The target is a thioredoxin domain-containing protein, or possibly one domain of it.

Target sequence: MIRRALRAAVRDRGGGSIMIPFALPATDGRISRPEDFAQARVFGVIFTCNHCPYAQAWEDRLIRTQRDYADRGVRFVLISANDPARVADDSPERMRTRAQEKAYPFPYLFDETQEVAKAYGATRTPEIFLFDAARVLRYHGAPDDNYEDPGAVRHHYLRDAIEAVLTGATPATAETKPVGCTIKWK

Starting minibinder: QLSPQQRELILRYLRSIGELVARDPATKDYALRYLGAMLRNGYSEEVVEEAFDVFEEAEEEALRRQQ

All the structures and binding outcomes here come from computation, and none has been measured.

Does Tyr34→Arg in the binder do anything to predicted binding? Yes, it weakens it sharply compared with the starting design, which serves as our reference until a variant beats it. Tyr34, on helix 2, rests against target Ile18 and Arg135 and hydrogen-bonds to the backbone of target Met19. The variant has no reliable modelled pose, but a flexible cation is plausibly a poor stand-in for a ring, especially beside another arginine.

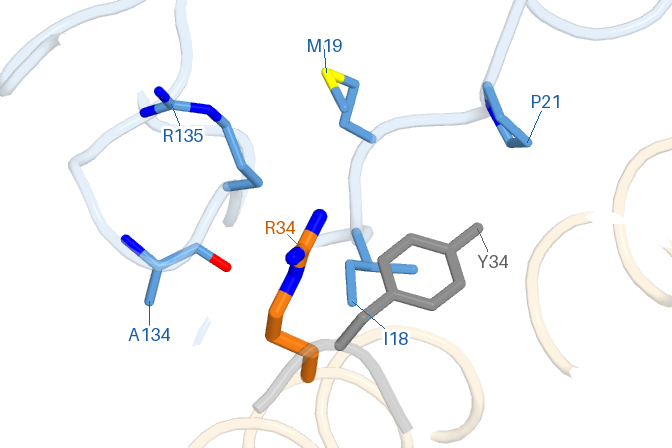
Tyr34→Arg near target Ile18, Met19 and Arg135, with the old side chain in gray, the new one in orange and target residues in blue. These views use one predicted model apiece and draw its polar contacts as dashes; some don't hold up in repeat predictions, and the text doesn't count them.

What's the verdict on Arg12→Ser, Tyr13→Ile and Arg40→Tyr together? Highly detrimental to predicted binding. In the reference, helix 1 uses Arg12 for a salt bridge to target Glu115 and Tyr13 to cover target Pro21, Pro34 and Glu35, while Arg40 on helix 2 lies against target Asp12 and Arg13. The variant finds no convincing pose, and the blame can't be assigned to any one substitution.

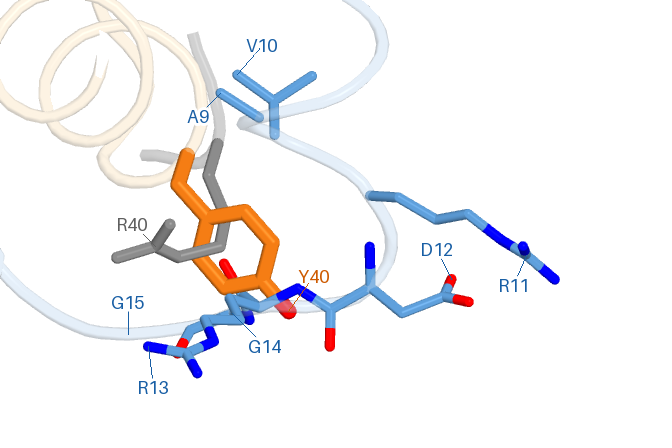
Arg40→Tyr near target Asp12 and Arg13, with the variant overlaid on the earlier design's pose.

Up, down or flat: predicted binding after Val48→Leu? Flat, so valine stays. On helix 3, Val48 only grazes target Leu6, and leucine only grazes target Arg7. Nearby contacts reshuffle, but this position seems too peripheral for a little extra bulk to matter.

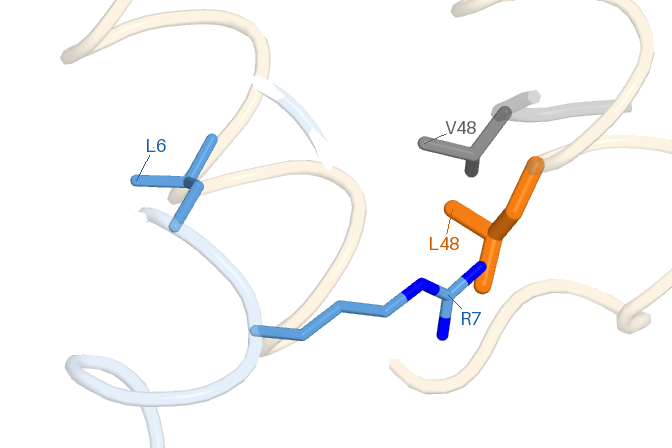
Val48→Leu beside target Leu6 and Arg7.

What would you expect Glu49→Asn to do to binding? Next to nothing, the model says, and the reference stands. Glu49 on helix 3 touches target Met1 and hydrogen-bonds to its backbone, whereas asparagine just brushes target Arg3 and Arg7. That hold on the tip of the target chain appears dispensable.

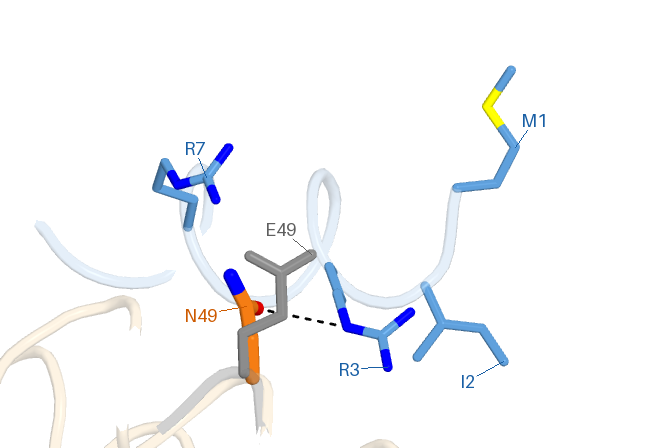
Glu49→Asn near target Met1, Arg3 and Arg7.

Does combining Gln6→Glu, Tyr34→Leu, Met38→Ala and Leu39→Phe change predicted binding? Yes, it weakens it drastically. In the reference, Gln6 on helix 1 meets target Ile20 and Ala119, hydrogen-bonding to the latter's backbone. On helix 2, Tyr34 and Met38 cover target Ile18, and Leu39 nestles against target Ile2, Leu6 and Val10. No trustworthy pose emerges. Shrinking the side chains around target Ile18 could be costly, but so could the other changes.

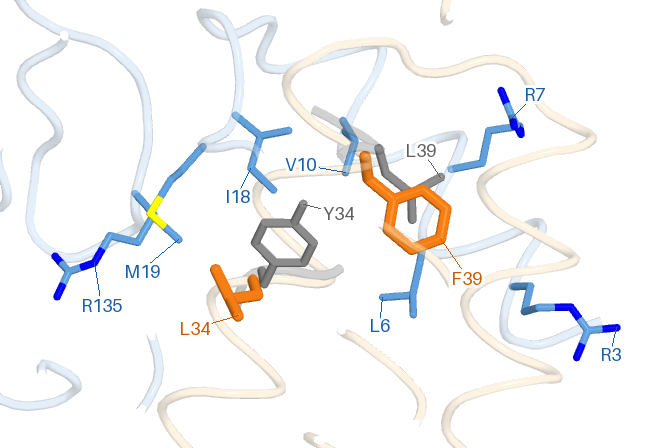
Leu39→Phe and Tyr34→Leu near target Leu6, Val10, Ile18 and Met19.

Verdict on Ile17→Arg, Asp29→Glu and Glu49→Asp? Beneficial in the prediction, and this variant becomes the reference. On helix 1, Ile17 simply leaned on target Glu35. Arginine adds a salt bridge to it, though it also comes near the like-charged target Arg33. Position 29 on helix 2 has no stable contact either way, and Asp49 lets go of target Met1. Elsewhere, binder Gln5 and Leu9 pick up target Ala119 and Val116, respectively. The salt bridge is a tempting explanation, but this variant doesn't isolate it.

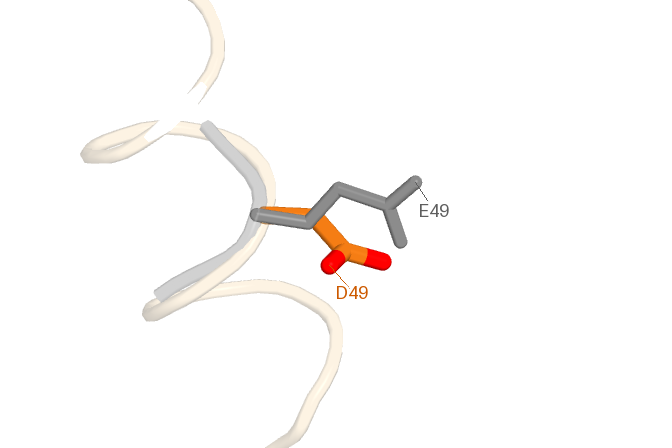
Glu49→Asp, with the old binder overlaid on the new pose and no target residue near enough to draw.

Is predicted binding up, down or flat after Arg12→Gln, Tyr13→Trp and Tyr43→Val? Down, so the set is dropped. Gln12 loses the salt bridge to target Glu115. Trp13 keeps tyrosine's contact with target Pro21 and the hydrogen bond it now makes to target Glu35, but leaves target Pro34. In the loop after helix 2, Tyr43 lay against target Ile18 and hydrogen-bonded to its backbone, while valine hardly reaches it. Any of these losses could contribute.

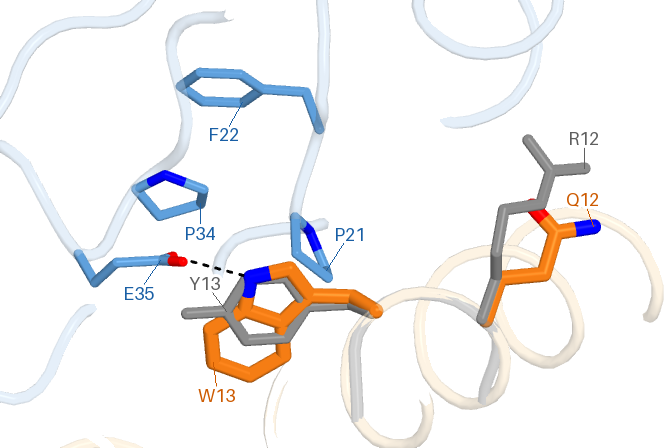
Tyr13→Trp and Arg12→Gln with target Pro21, Pro34 and Glu35, the old binder overlaid on the new pose.

What might Ser3→Asp do to binding, if anything? It is predicted to weaken it, and serine stays. Neither residue makes lasting contact with the target from this loop near the binder's N-terminus, so the contacts don't explain the result.

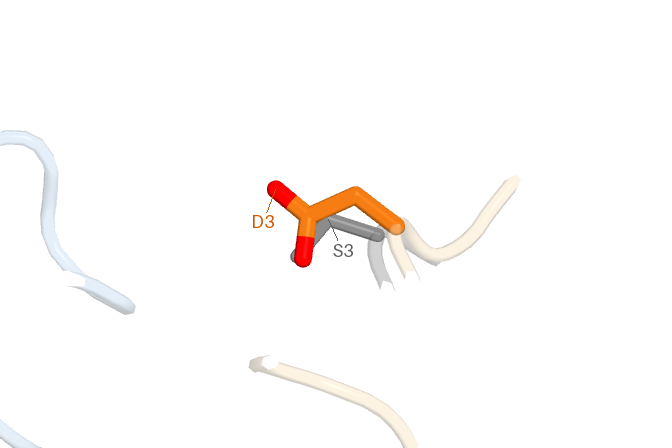
Ser3→Asp, with the old binder overlaid on the new pose and no target residue within drawing range.

Does Tyr13→Trp on its own affect predicted binding? Yes, it strengthens it, giving a new reference. Again the ring sits on target Pro21 and hydrogen-bonds to target Glu35, giving up target Pro34. Binder Asn41 also regains a hydrogen bond to the backbone of target Gly16. Prolines stack well on aromatic rings, and the broader indole may suit this surface while still donating a hydrogen bond. The earlier setback with Trp13 therefore probably came from Arg12→Gln, Tyr43→Val or both.

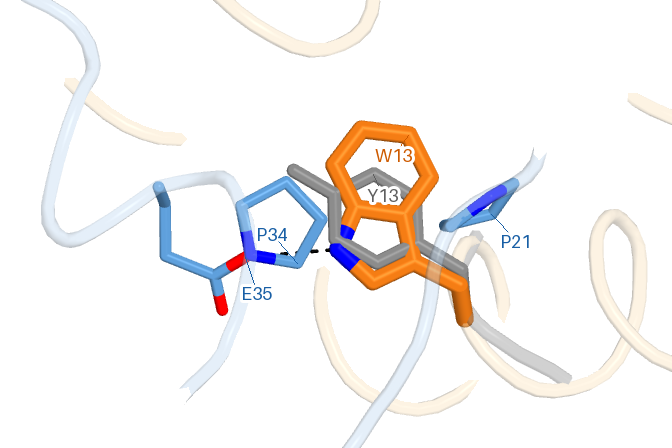
Tyr13→Trp among target Pro21, Pro34 and Glu35, with the old binder overlaid on the new pose.

And the verdict on Leu14→Met, Val21→Ala, Thr27→Ala and Asp49→Glu? Beneficial, by the model's account, and all four carry forward. Positions 14 and 21 on helix 1 and 27 on helix 2 stay clear of the target. Asp49, which by now forms a salt bridge with target Arg7, gives way to a longer glutamate that pairs with target Arg3. The extra reach may help, but so might changes within the binder's own helices.

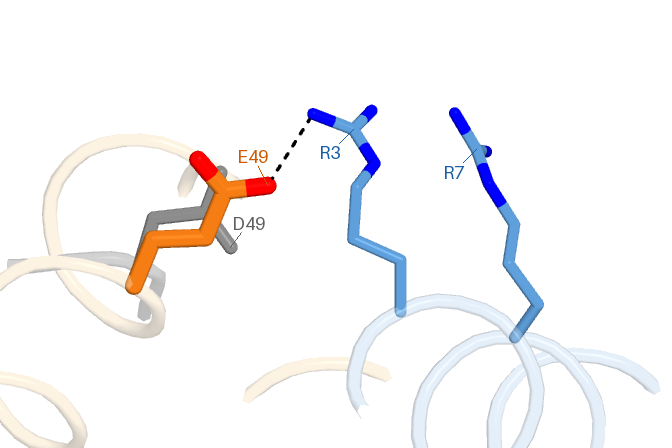
Asp49→Glu with target Arg3 and Arg7.

Up, down or flat for Tyr30→Gln, Leu32→Ile and Tyr34→Phe, all on helix 2? Predicted binding goes down, and the reference holds. Tyr30 lay across target Glu35 and Ala38, while glutamine only skims Glu35. Position 32 remains in marginal contact with the target's first helix. Phe34 keeps target Ile18 and picks up target Pro21, but without a hydroxyl it loses the bond to the backbone of target Met19. Either tyrosine could account for the drop.

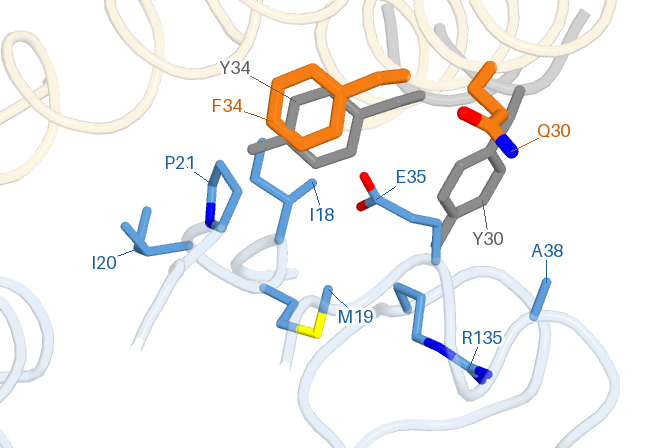
Tyr34→Phe and Tyr30→Gln near target Ile18, Met19, Pro21, Glu35 and Ala38.

What should we expect from Leu9→Ala? A large loss of predicted binding, so leucine stays. From helix 1, Leu9 fits against target Ile20, Glu115 and Val116, whereas alanine makes only glancing contact with target Ile20 and Pro21. The salt bridge from binder Arg12 to target Glu115 disappears too. Leucine probably both fills a hydrophobic patch and holds its helix in position.

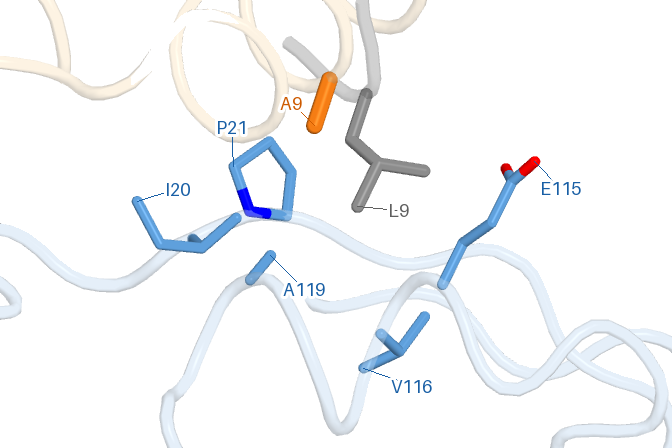
Leu9→Ala near target Ile20, Pro21, Glu115 and Val116.

Does Arg17→Lys make any difference to predicted binding? Not really, and arginine remains. Lysine preserves both the contact and the salt bridge with target Glu35, and binder Trp13 now reaches target Pro34. The two cations appear interchangeable here.

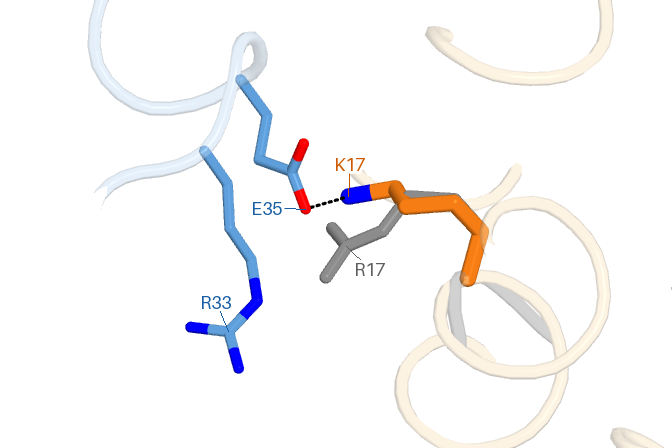
Arg17→Lys beside target Arg33 and Glu35.

Verdict on Tyr34→Asp? Severely detrimental in the model, and not kept. Tyrosine covers target Ile18 and Met19 and bonds to the Met19 backbone, while the aspartate variant has no dependable pose. With both charges faring badly here, the site seems to want a large, neutral side chain.

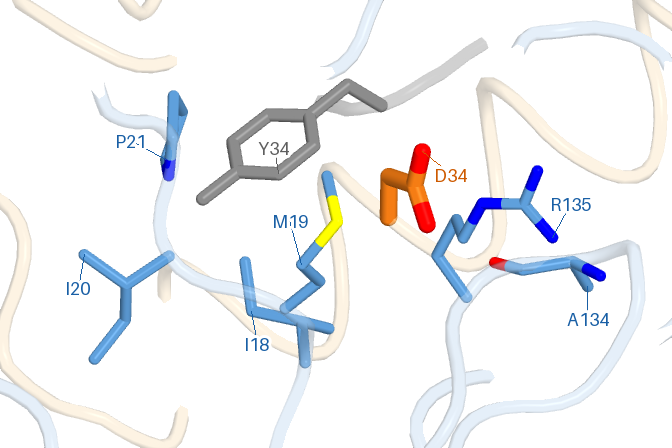
Tyr34→Asp near target Ile18, Met19 and Arg135.

Does predicted binding go up, go down or stay flat with Tyr43→Phe? Down, so tyrosine is retained. Phenylalanine still rests on target Ile18 but cannot hydrogen-bond to its backbone, and binder Asn41 loses a bond to the backbone of target Gly15. Since only a hydroxyl is removed, that group probably helps secure the target's glycine-rich loop.

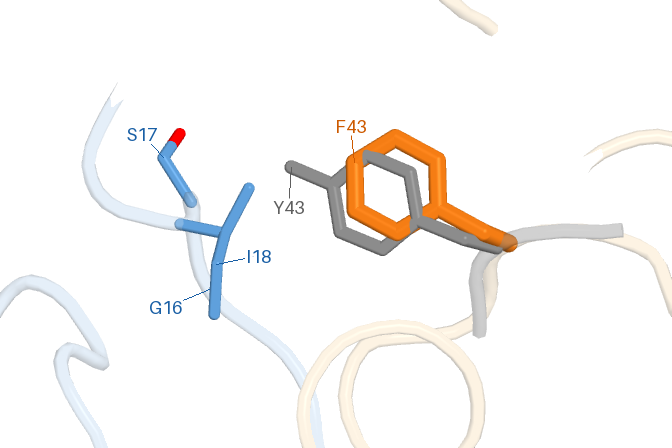
Tyr43→Phe alongside target Gly16, Ser17 and Ile18.

What would you expect Arg17→Gln to do? It strengthens predicted binding and becomes the reference. Glutamine gives up the salt bridge and scarcely touches target Glu35. Binder Trp13 gains target Pro34, but that also happened with lysine, to no benefit. One possibility is that a positive charge near target Arg33 costs more than the salt bridge repays, though the contacts don't settle it. Arg17 may thus have contributed little to the gain it arrived with.

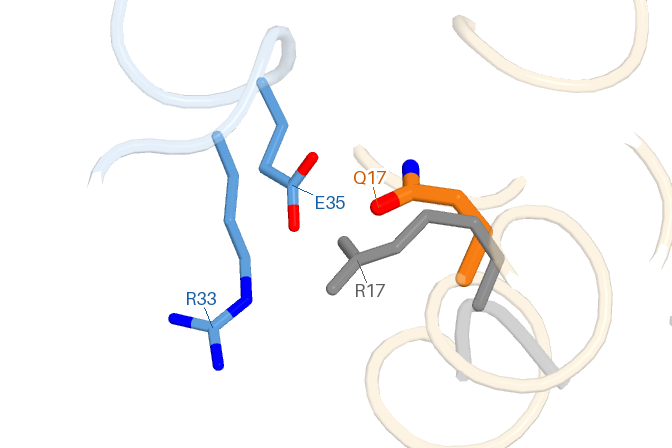
Arg17→Gln beside target Arg33 and Glu35.

That last variant is the best overall, with a confidently modelled interface and far better predicted binding than the start. It carries Tyr13→Trp, Leu14→Met, Ile17→Gln, Val21→Ala, Thr27→Ala and Asp29→Glu, with position 49 back at its original glutamate.

Final sequence: QLSPQQRELILRWMRSQGELAARDPAAKEYALRYLGAMLRNGYSEEVVEEAFDVFEEAEEEALRRQQ

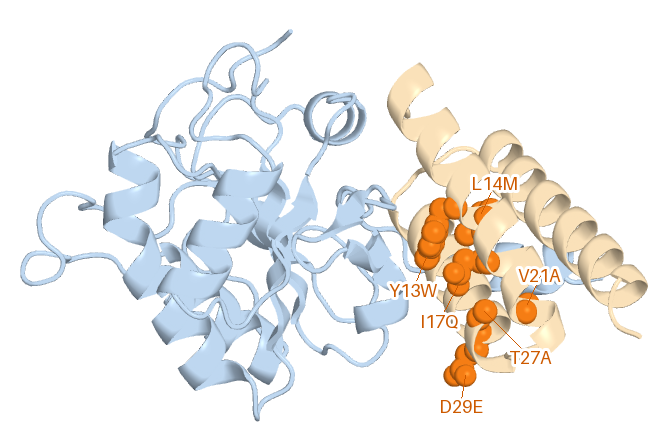
The final complex, with the target in pale blue, the binder in pale orange and side chains that differ from the start as orange spheres.

The predictions favor a binder that covers the target's stretch from Ile18 to Pro21 with sizeable hydrophobic and aromatic side chains. The best-supported choices are leucine at binder position 9, against target Ile20 and Val116, tryptophan at 13, against target Pro21, and tyrosines at 34 and 43, which pair ring contact with hydrogen bonds to the target backbone. At 17, neutral glutamine is preferred over either cation.

Other contacts in the final model have less direct support. Binder Arg12 pairs with target Glu115, Tyr30 lies on target Glu35 and Ala38, and Leu35 and Leu39 meet target Leu6. On helix 3, Glu45, Glu49 and Asp53 face target Arg3 and Arg7, though positions 48 and 49 tolerate some change. The models argue against a charge at binder position 34, trimming Leu9 to alanine, removing the hydroxyl of Tyr43 and, for reasons the contacts don't reveal, aspartate at position 3.